# Reading a Basic, Greasy Surface: A Nanobody on a DUF1330 Protein

The most distinctive residue of this site is a lysine near the end of a helix, because several side chains of the binder converge on it. The target is a DUF1330 domain-containing protein from Pelistega ratti, and the binder is a nanobody.

Target sequence: MAAYIVMHIEVSNPAQYEQYKVLSSLAMKAHDAKILVRGGEEIVLEGESLKRTVIMEFPSVKAAQSFYHSSQYRRARNVREGAAKVDMCIIQGI

Starting nanobody: QVQLVESGGGLVQAGGSLRLSCAASGFTISDYITYWYRQAPGKEREWVAAISSRLGVTRYADSVKGRFTISRDNAKNTVYLQMNSLKPEDTAVYYCNVESDNDTIPYVEYWGQGTQVTVSA

Predicted starting complex, target first:
């Protein structure tokens, strides 16, 4: 059953964040991630804006965990450090 | 009509240099992340280098770092790969690939047809 990584990101350093986007895209390709949302337009219905939202689909929770802890994504996370405030989780799909 | 055309491949001796070009038509290449990949016979396609959209941030695979340089000329709508200190292990078909980061436009990805690089001992 599919699993999802959901991210909400507030970018503070755009140039550094672009470095992250390059590396994270490479990691996504290496791990069969399917990009469903990548900074798409937000229409706020209740509460406050979630800023930039990314949603990725994986074949399983284990695949999502392998992506997150992979050497490829670790390099991306290191580059992102200090460039954005990130909330990120894995959610089991139905 | 959208096209990516690679050129500049050829035969070169070890230690030599080549400059590959990836010319885009039908879209503005600086709006996309551009990648170079390569594939040797009997091997999986591997990533070589990347240049980000607008800001032109560059990244390299460990195997080519310090020898290859990716760059972009926005006036020519072209991305280059300067390959120095070439080794026989660099022999492969080199592919240009672009993709959007899907911020304000639909996600799209384009591949070129490839250009052969052969490095002789």
């Amino acid at each position: 059953m599919a699993a999802y990584i959901v991210m909400h990101i507030e970018v503070s350093n755009p140039a550094q964040y672009e470095q992250y986007k390059v590396l994270s895209s490479l990691a996504m390709k290496a791990h069969d991630a399917k990009i469903l949302v990548r900074g798409g337009e937000e229409i706020v219905l209740e509460g406050e804006s979630l800023k930039r939202t990314v949603i990725m689909e994986f074949p399983s929770v284990k695949a999502a965990q392998s992506f997150y802890h992979s050497s490829q994504y670790r390099r991306a996370r290191n580059v992102r450090e200090g460039a954005a405030k990130v909330d990120m989780c894995i959610i089991q799909g139905i | 009509q959208v096209q990516l055309v690679e050129s500049g491949g050829g035969l070169v001796q070890a230690g030599g240099s080549l400059r590959l070009s990836c010319a885009a038509s039908g879209f503005t290449i600086s709006d996309y992340i551009t990648y170079w990949y390569r594939q040797a016979p009997g091997k999986e396609r591997e990533w070589v280098a990347a240049i980000s959209s607008r800001l032109g941030v560059t990244r390299y695979a460990d195997s080519v770092k310090g020898r290859f340089t990716i760059s972009r000329d926005n006036a020519k709508n072209t991305v280059y790969l300067q390959m120095n200190s070439l080794k026989p292990e660099d022999t492969a078909v080199y592919y240009c690939n672009v993709e959007s980061d899907n911020d304000t436009i639909p996600y799209v990805e384009y591949w070129g047809q490839g250009t052969q690089v052969t490095v002789s001992a």

That lysine is the target's K29. In the starting model, the binder's E99 and E109 form salt bridges with it, N97 hydrogen-bonds to it, and Y35 packs against it. Around it lie greasy helix residues (V22, L23, L26), more basic ones (K21, R38, R52) and one acid, E18. Binder residues are numbered straight along the chain, not by an antibody scheme.

Structures and binding outcomes here are all computed, not measured, and any of them may be mistaken. Each step makes one or more edits to the reference, the best design so far; edits predicted to improve it are carried forward.

## The helix edge at E18 and the nearby loop

Q: How would you describe the impact of S53P on binding?

A: Negligible, most likely. S53 sits in CDR2 and only grazes the target's E18, and P53 does the same. With so little contact to lose, a change of shape here plausibly matters little. The reference stays as it is.

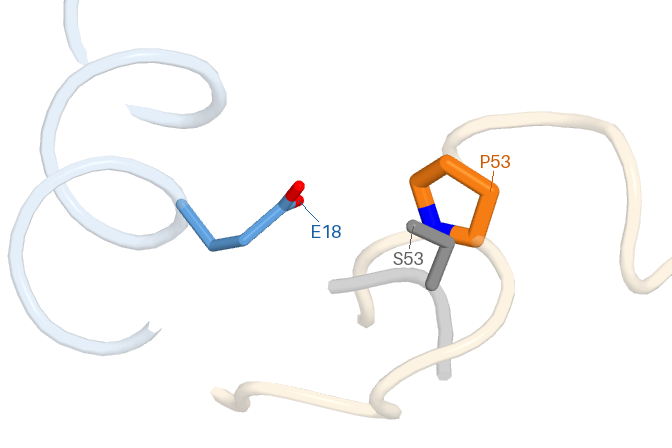
Close-up of S53P beside the target's E18, with the old side chain in gray, the new one in orange and the target's residue in blue. Here and below, any dashes link polar atoms that lie close in one sampled model; the text follows the consensus of the predictions, so the two can differ.

Q: Would the I33T/D103G variant outcompete the reference for the target?

A: Plausibly not; the two look evenly matched. In CDR1, I33 lightly touches the target's V22 and S25, and T33 keeps only the touch on V22. In CDR3, D103 has salt bridges with K21 and R52, while G103 has no side chain to make them and merely brushes R38 and the loop G39, G40 and E41. The inference is that those salt bridges add less than their number suggests. The reference is unchanged.

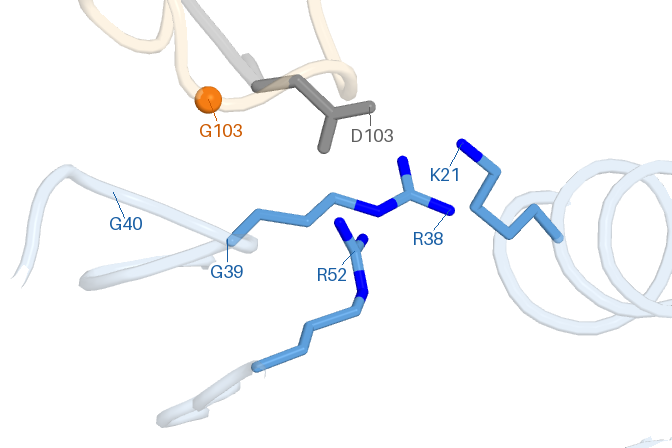
Close-up of D103G with the target's K21, R38, G39, G40 and R52.

Q: Would S52Y/D101T be a step backward for this binder?

A: No, more like standing still, as far as the prediction goes. In CDR2, Y52 keeps the hydrogen bond and packing that S52 has with the target's E18. In CDR3, D101 gives up its salt bridge with K21, and T101 has a backbone hydrogen bond to K21 instead. Contact with both target residues survives, which may be why little changes. Neither edit is kept.

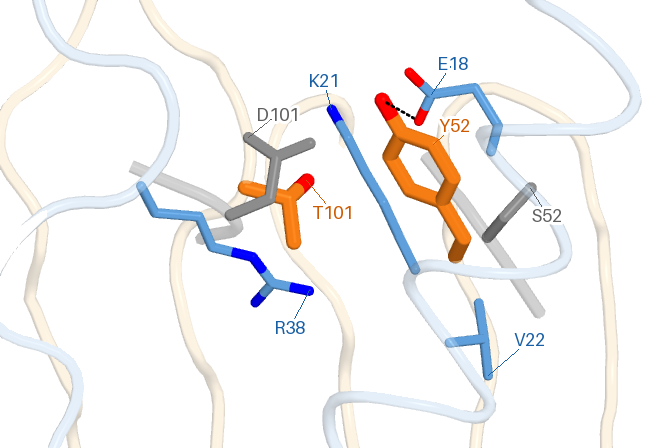
Close-up of S52Y and D101T with the target's E18, K21, V22 and R38.

## K29 and the reach of CDR3

Q: Is the N97G/E109L variant predicted to be the better binder here?

A: No, predicted worse. Both CDR3 residues serve the target's K29 in the reference: N97 through a hydrogen bond, E109 through a salt bridge. Neither G97 nor L109 can offer K29 a polar or charged side chain, a likely reason for the loss. The variant's own placement on the target can't be modelled reliably, and the edits aren't separated. The reference stands.

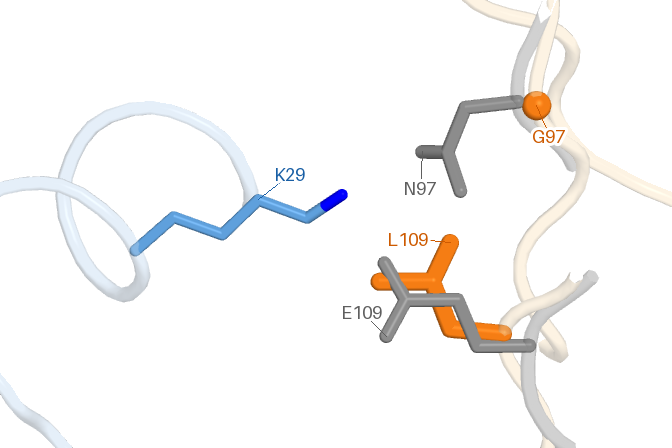
Close-up of N97G and E109L at the target's K29, with the variant laid onto the earlier design's pose.

Q: Is binding to the target enhanced by the S53N variant?

A: Yes, enhanced, by prediction. The direct contacts hardly say why: N53, like S53, only skims the target's E18. Elsewhere, the binder's D101 now packs against K21, but that is a thin explanation. S53N joins the reference.

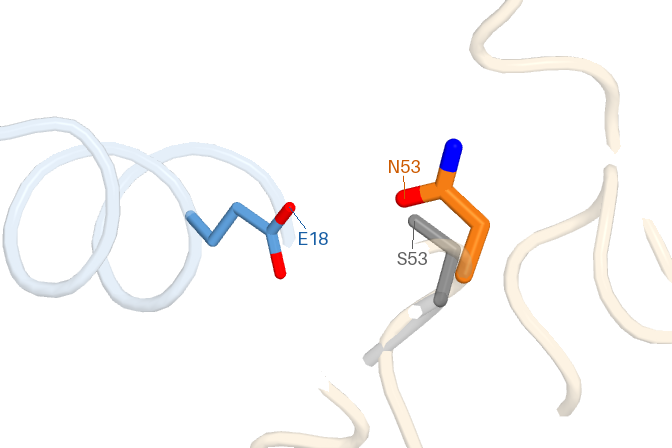
Close-up of S53N beside the target's E18.

Q: Tell me whether N102S/D103P affects how the binder binds the target.

A: It seems to: binding is predicted to improve. In CDR3, S102 brushes R38, G39 and G40, where N102 touches R38 alone. P103 drops the salt bridge that D103 has with the target's R52 but keeps the backbone pairing with E41. Proline stiffens a chain, so a steadier loop is one possible reason. N53 also gains a hydrogen bond to K21. The credit can't be split, and both edits are carried forward.

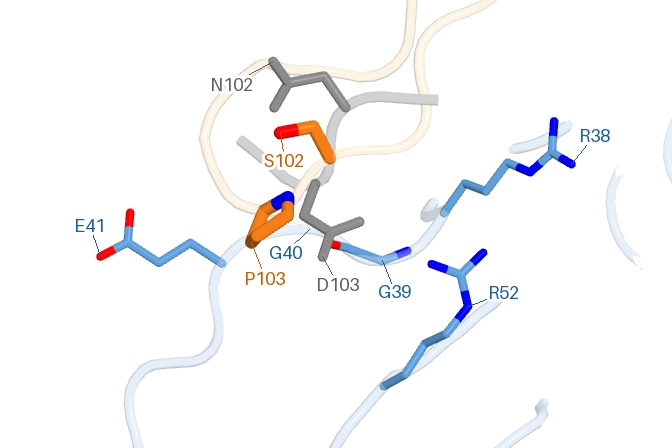
Close-up of N102S and D103P with the target's R38, G39, G40, E41 and R52.

Q: How would you describe the impact of I33D/R54S on binding?

A: Positive, most likely. In CDR1, I33 has only light touches on the target, whereas D33 forms salt bridges with K21 and R38. In CDR2, R54 merely grazes E18, and S54 hydrogen-bonds to it. An acid placed among bases is a reasonable explanation, though the two edits arrive together. Both enter the reference.

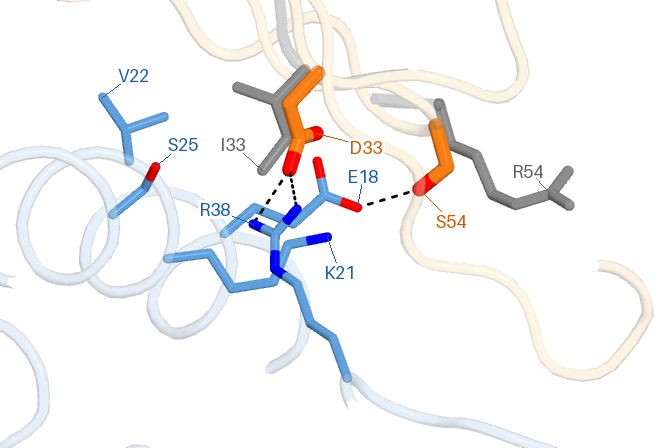
Close-up of I33D and R54S with the target's E18, K21, V22, S25 and R38.

Q: Would the P103F/E109Y variant outcompete the reference for the target?

A: No, plausibly it would lose, and by a wide margin. P103 lies lightly against the target's G39, G40 and E41, and E109 holds K29 by a salt bridge. Y109 has no negative charge to offer that lysine, which may account for part of the drop; F103 also brings much more bulk to the loop. The variant's placement is too uncertain to say more. The reference is kept.

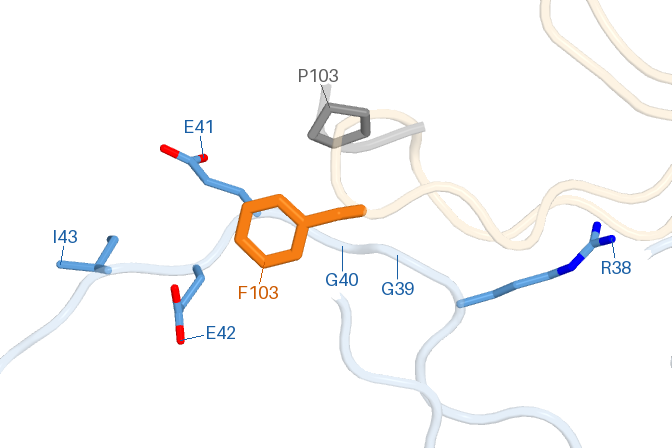
Close-up of P103F near the target's R38, G39, G40 and E41, with the variant laid onto the earlier design's pose.

## The greasy helix face and the strand beside it

Q: Would L55F/Y107L be a step backward for this binder?

A: Yes, binding is predicted to worsen greatly. In CDR2, F55 keeps everything L55 has: packing on the target's P14, A15 and E18, and a backbone hydrogen bond to E18. In CDR3, Y107 packs on I35 and R38, and L107 loses both. The missing aromatic ring is thus the likelier culprit, though the pair isn't tested apart. Neither edit is kept.

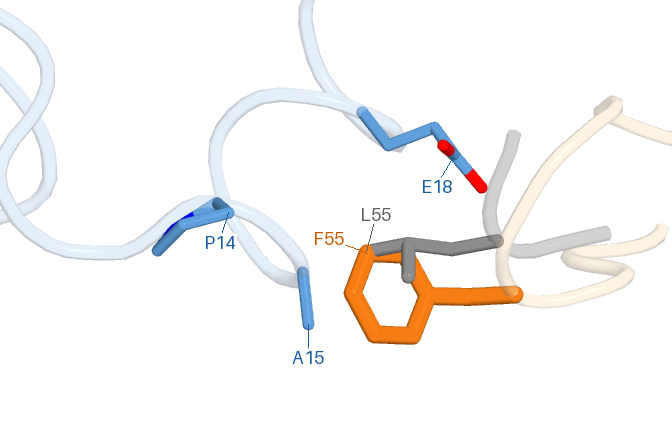
Close-up of L55F with the target's P14, A15 and E18.

Q: Is the Y35R/P103A variant predicted to be the better binder here?

A: No, predicted far worse. In CDR1, Y35 hydrogen-bonds to the target's S25 and packs on L26. R35 keeps the hydrogen bond but loses the packing and puts a positive charge near R38. A103, by contrast, keeps the backbone pairing with E41 and adds one with G39. Repulsion between like charges at position 35 is a plausible cause, not an isolated one. The reference stays.

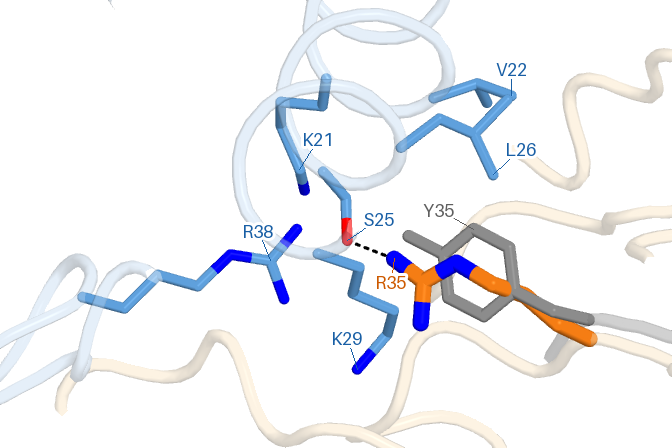
Close-up of Y35R with the target's K21, V22, S25, L26, K29 and R38.

Q: Is binding to the target enhanced by the L55P variant?

A: No, diminished, by prediction. This edit stands alone. L55 packs on the target's P14, A15 and E18 and has a backbone hydrogen bond to E18; P55 packs on E18 only. Less greasy contact is a fair inference for the loss. Hydrogen bonds from N53 to K21 and from S54 to E18 vanish too. L55 remains in the reference.

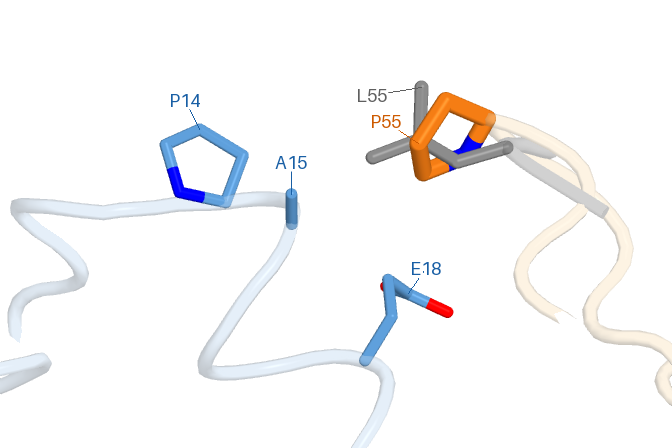
Close-up of L55P with the target's P14, A15 and E18.

Q: Tell me whether S30G/D31T/P106G affects how the binder binds the target.

A: It seems to: binding is predicted to improve. Yet S30 and D31 in CDR1 have no steady contact with the target, before or after, and G106 in CDR3 only brushes R38 and G40. The larger shift is in their neighbors. D33 leaves its salt bridges with K21 and R38, packs on V22 and ends up near the like-charged E18, while Y35 trades its hydrogen bond to S25 for packing on V22. These contacts don't clearly explain the gain. All three edits are carried forward.

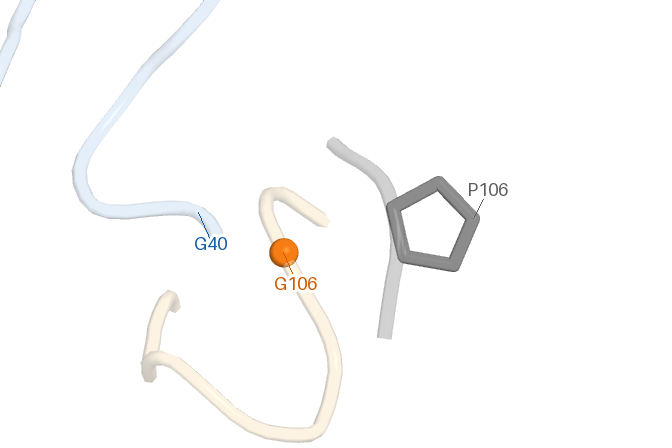
Close-up of P106G beside the target's G40.

## L23, the basic cluster and K29 again

Q: How would you describe the impact of R59K/D101E on binding?

A: Strongly negative, most likely. In CDR2, R59 packs on the target's L23, while K59 only skims Q19 and V22. In CDR3, E101 keeps all of D101's salt bridges, with K21, R38 and R52. The lost packing at position 59 is the more visible suspect, but E101 isn't cleared. The reference holds.

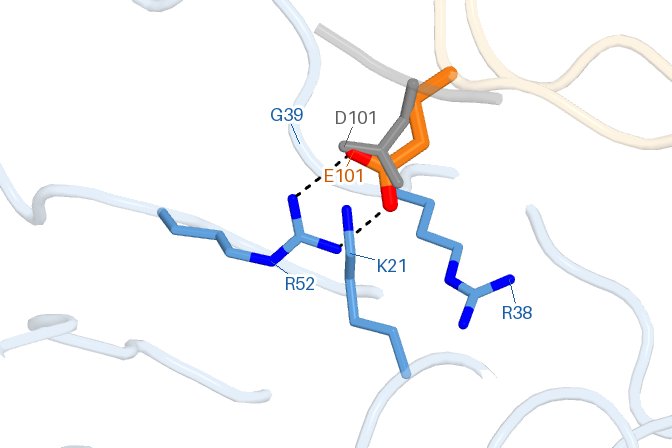
Close-up of D101E with the target's K21, R38, G39 and R52.

Q: Would the S52R/R59K variant outcompete the reference for the target?

A: No, plausibly it would lose, and heavily. S52, in CDR2, now only grazes the target's Q19 and V22, and R59 packs on L23. The variant can't be placed dependably on the target, so its contacts give no explanation. K59 again accompanies a large predicted loss, but again with a partner. Neither edit is kept.

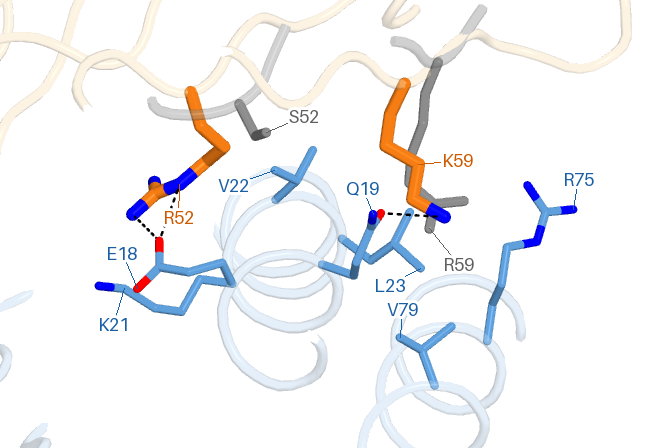
Close-up of S52R and R59K with the target's E18, Q19, K21, V22 and L23.

Q: Would S102G/P103Y/Y107F be a step backward for this binder?

A: Yes, binding is predicted to worsen greatly. All three edits are in CDR3. G102 still brushes the glycine loop, and F107 still packs on the target's I35 and R38. Y103, however, loses the backbone pairing that P103 has with E41. A bulky ring crowding that spot is a plausible reason, though the trio isn't separated. The reference is unchanged.

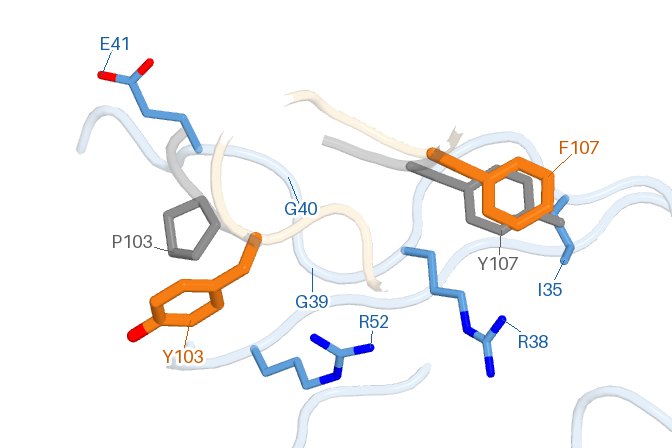
Close-up of P103Y and Y107F with the target's I35, R38, G39, G40, E41 and R52.

Q: Is the E109Q variant predicted to be the better binder here?

A: No, predicted far worse, and this time the edit is alone. Glutamine is about the size of glutamate but uncharged: the salt bridge with the target's K29 goes, leaving a slight touch. D33 regains salt bridges with K21 and R38, yet that doesn't rescue the prediction. The inference is that negative charge at 109 matters. E109 stays.

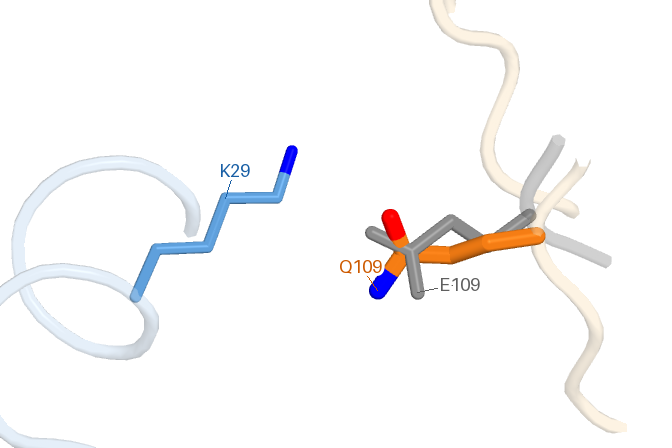
Close-up of E109Q at the target's K29.

Q: Is binding to the target enhanced by the E109D variant?

A: No, diminished, by prediction. D109 keeps the charge and the salt bridge with the target's K29, but N97 loses its hydrogen bond to that same lysine. Aspartate is shorter, so length probably counts as well as charge. The reference keeps E109.

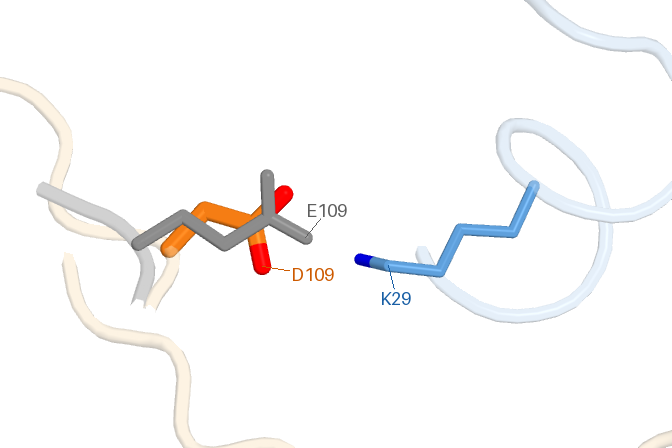
Close-up of E109D at the target's K29.

Q: Tell me whether V57N/R59F affects how the binder binds the target.

A: It doesn't appear to, by prediction. Both positions are in CDR2. N57 packs on the target's Q19 just as V57 does, and F59 packs on Q19 and V22 as well as L23. Keeping contact with L23 may matter more at 59 than keeping arginine's charge. The reference remains.

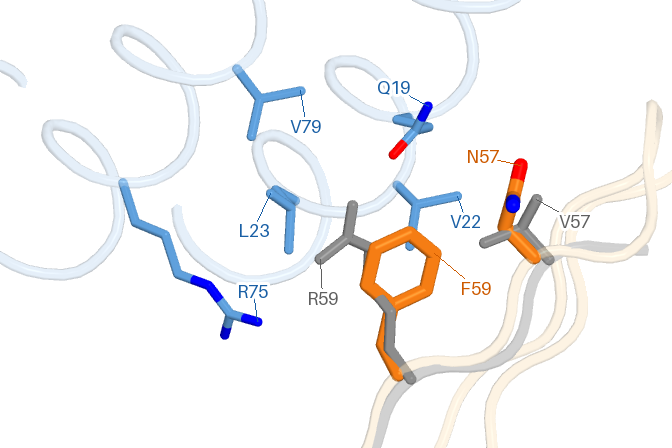
Close-up of V57N and R59F with the target's Q19, V22 and L23.

Q: How would you describe the impact of R59Y/D101Y/Y107L on binding?

A: Strongly negative, most likely. D101 has salt bridges with the target's K21, R38 and R52, and Y101 has no acid to replace them. L107 gives up the aromatic ring that packs on I35 and R38. Either could plausibly hurt, but the variant has no dependable placement, and three edits change at once. The reference stands.

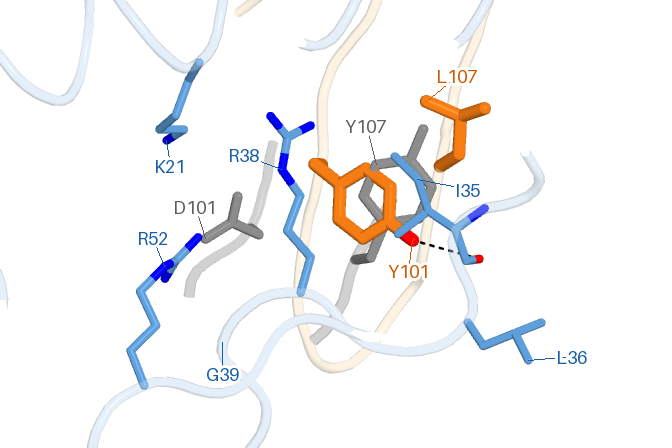
Close-up of D101Y and Y107L with the target's K21, I35, R38 and R52.

The best design is therefore the reference carrying S30G, D31T, I33D, S53N, R54S, N102S, D103P and P106G, predicted to bind far better than the start.

Final nanobody: QVQLVESGGGLVQAGGSLRLSCAASGFTIGTYDTYWYRQAPGKEREWVAAISNSLGVTRYADSVKGRFTISRDNAKNTVYLQMNSLKPEDTAVYYCNVESDSPTIGYVEYWGQGTQVTVSA

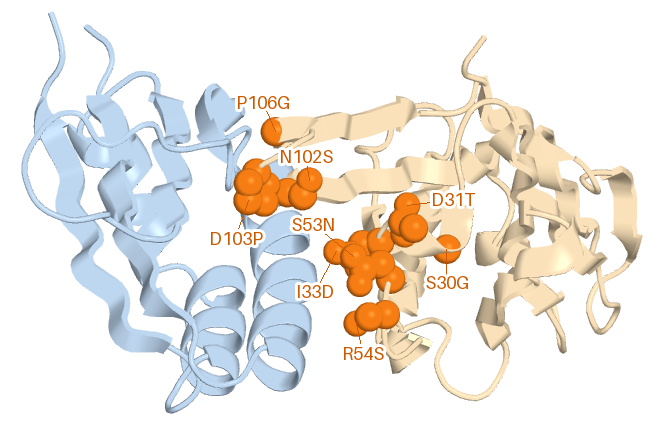
The whole final complex, with the target in pale blue, the binder in pale orange and the side chains that differ from the start as orange spheres.

## What this target wants from a binder

The clearest lesson is at K29. The predictions favor glutamate at binder position 109: glutamine and aspartate, each tested alone, both lose, and leucine and tyrosine lose in company. Charge and length both seem to count.

The basic cluster of K21, R38 and R52 is met by acids, with D101 touching all three and E99 reaching R38 and K29. E99 is never varied. D101 is less certain: threonine is tolerated early on, while glutamate and tyrosine appear only in combinations that fail.

The greasy helix face favors packing. L55 is supported by the loss with proline alone. Position 59 seems to need contact with L23, which arginine and phenylalanine both provide; lysine is best avoided, though it is never tested by itself. Aromatic rings suit position 35, against V22 and L26, and position 107, against I35 and R38. Arginine at 35 and leucine at 107 appear only in losing combinations, so that advice is provisional.

Near E41, the predictions favor a compact proline at 103 and warn against large aromatics there, again without an isolated test. At 53, asparagine is favored over serine for reasons the contacts don't show. The gains that come with D33 and with the glycines at 30 and 106 belong to groups of edits, so no single one of them should be copied as a proven rule.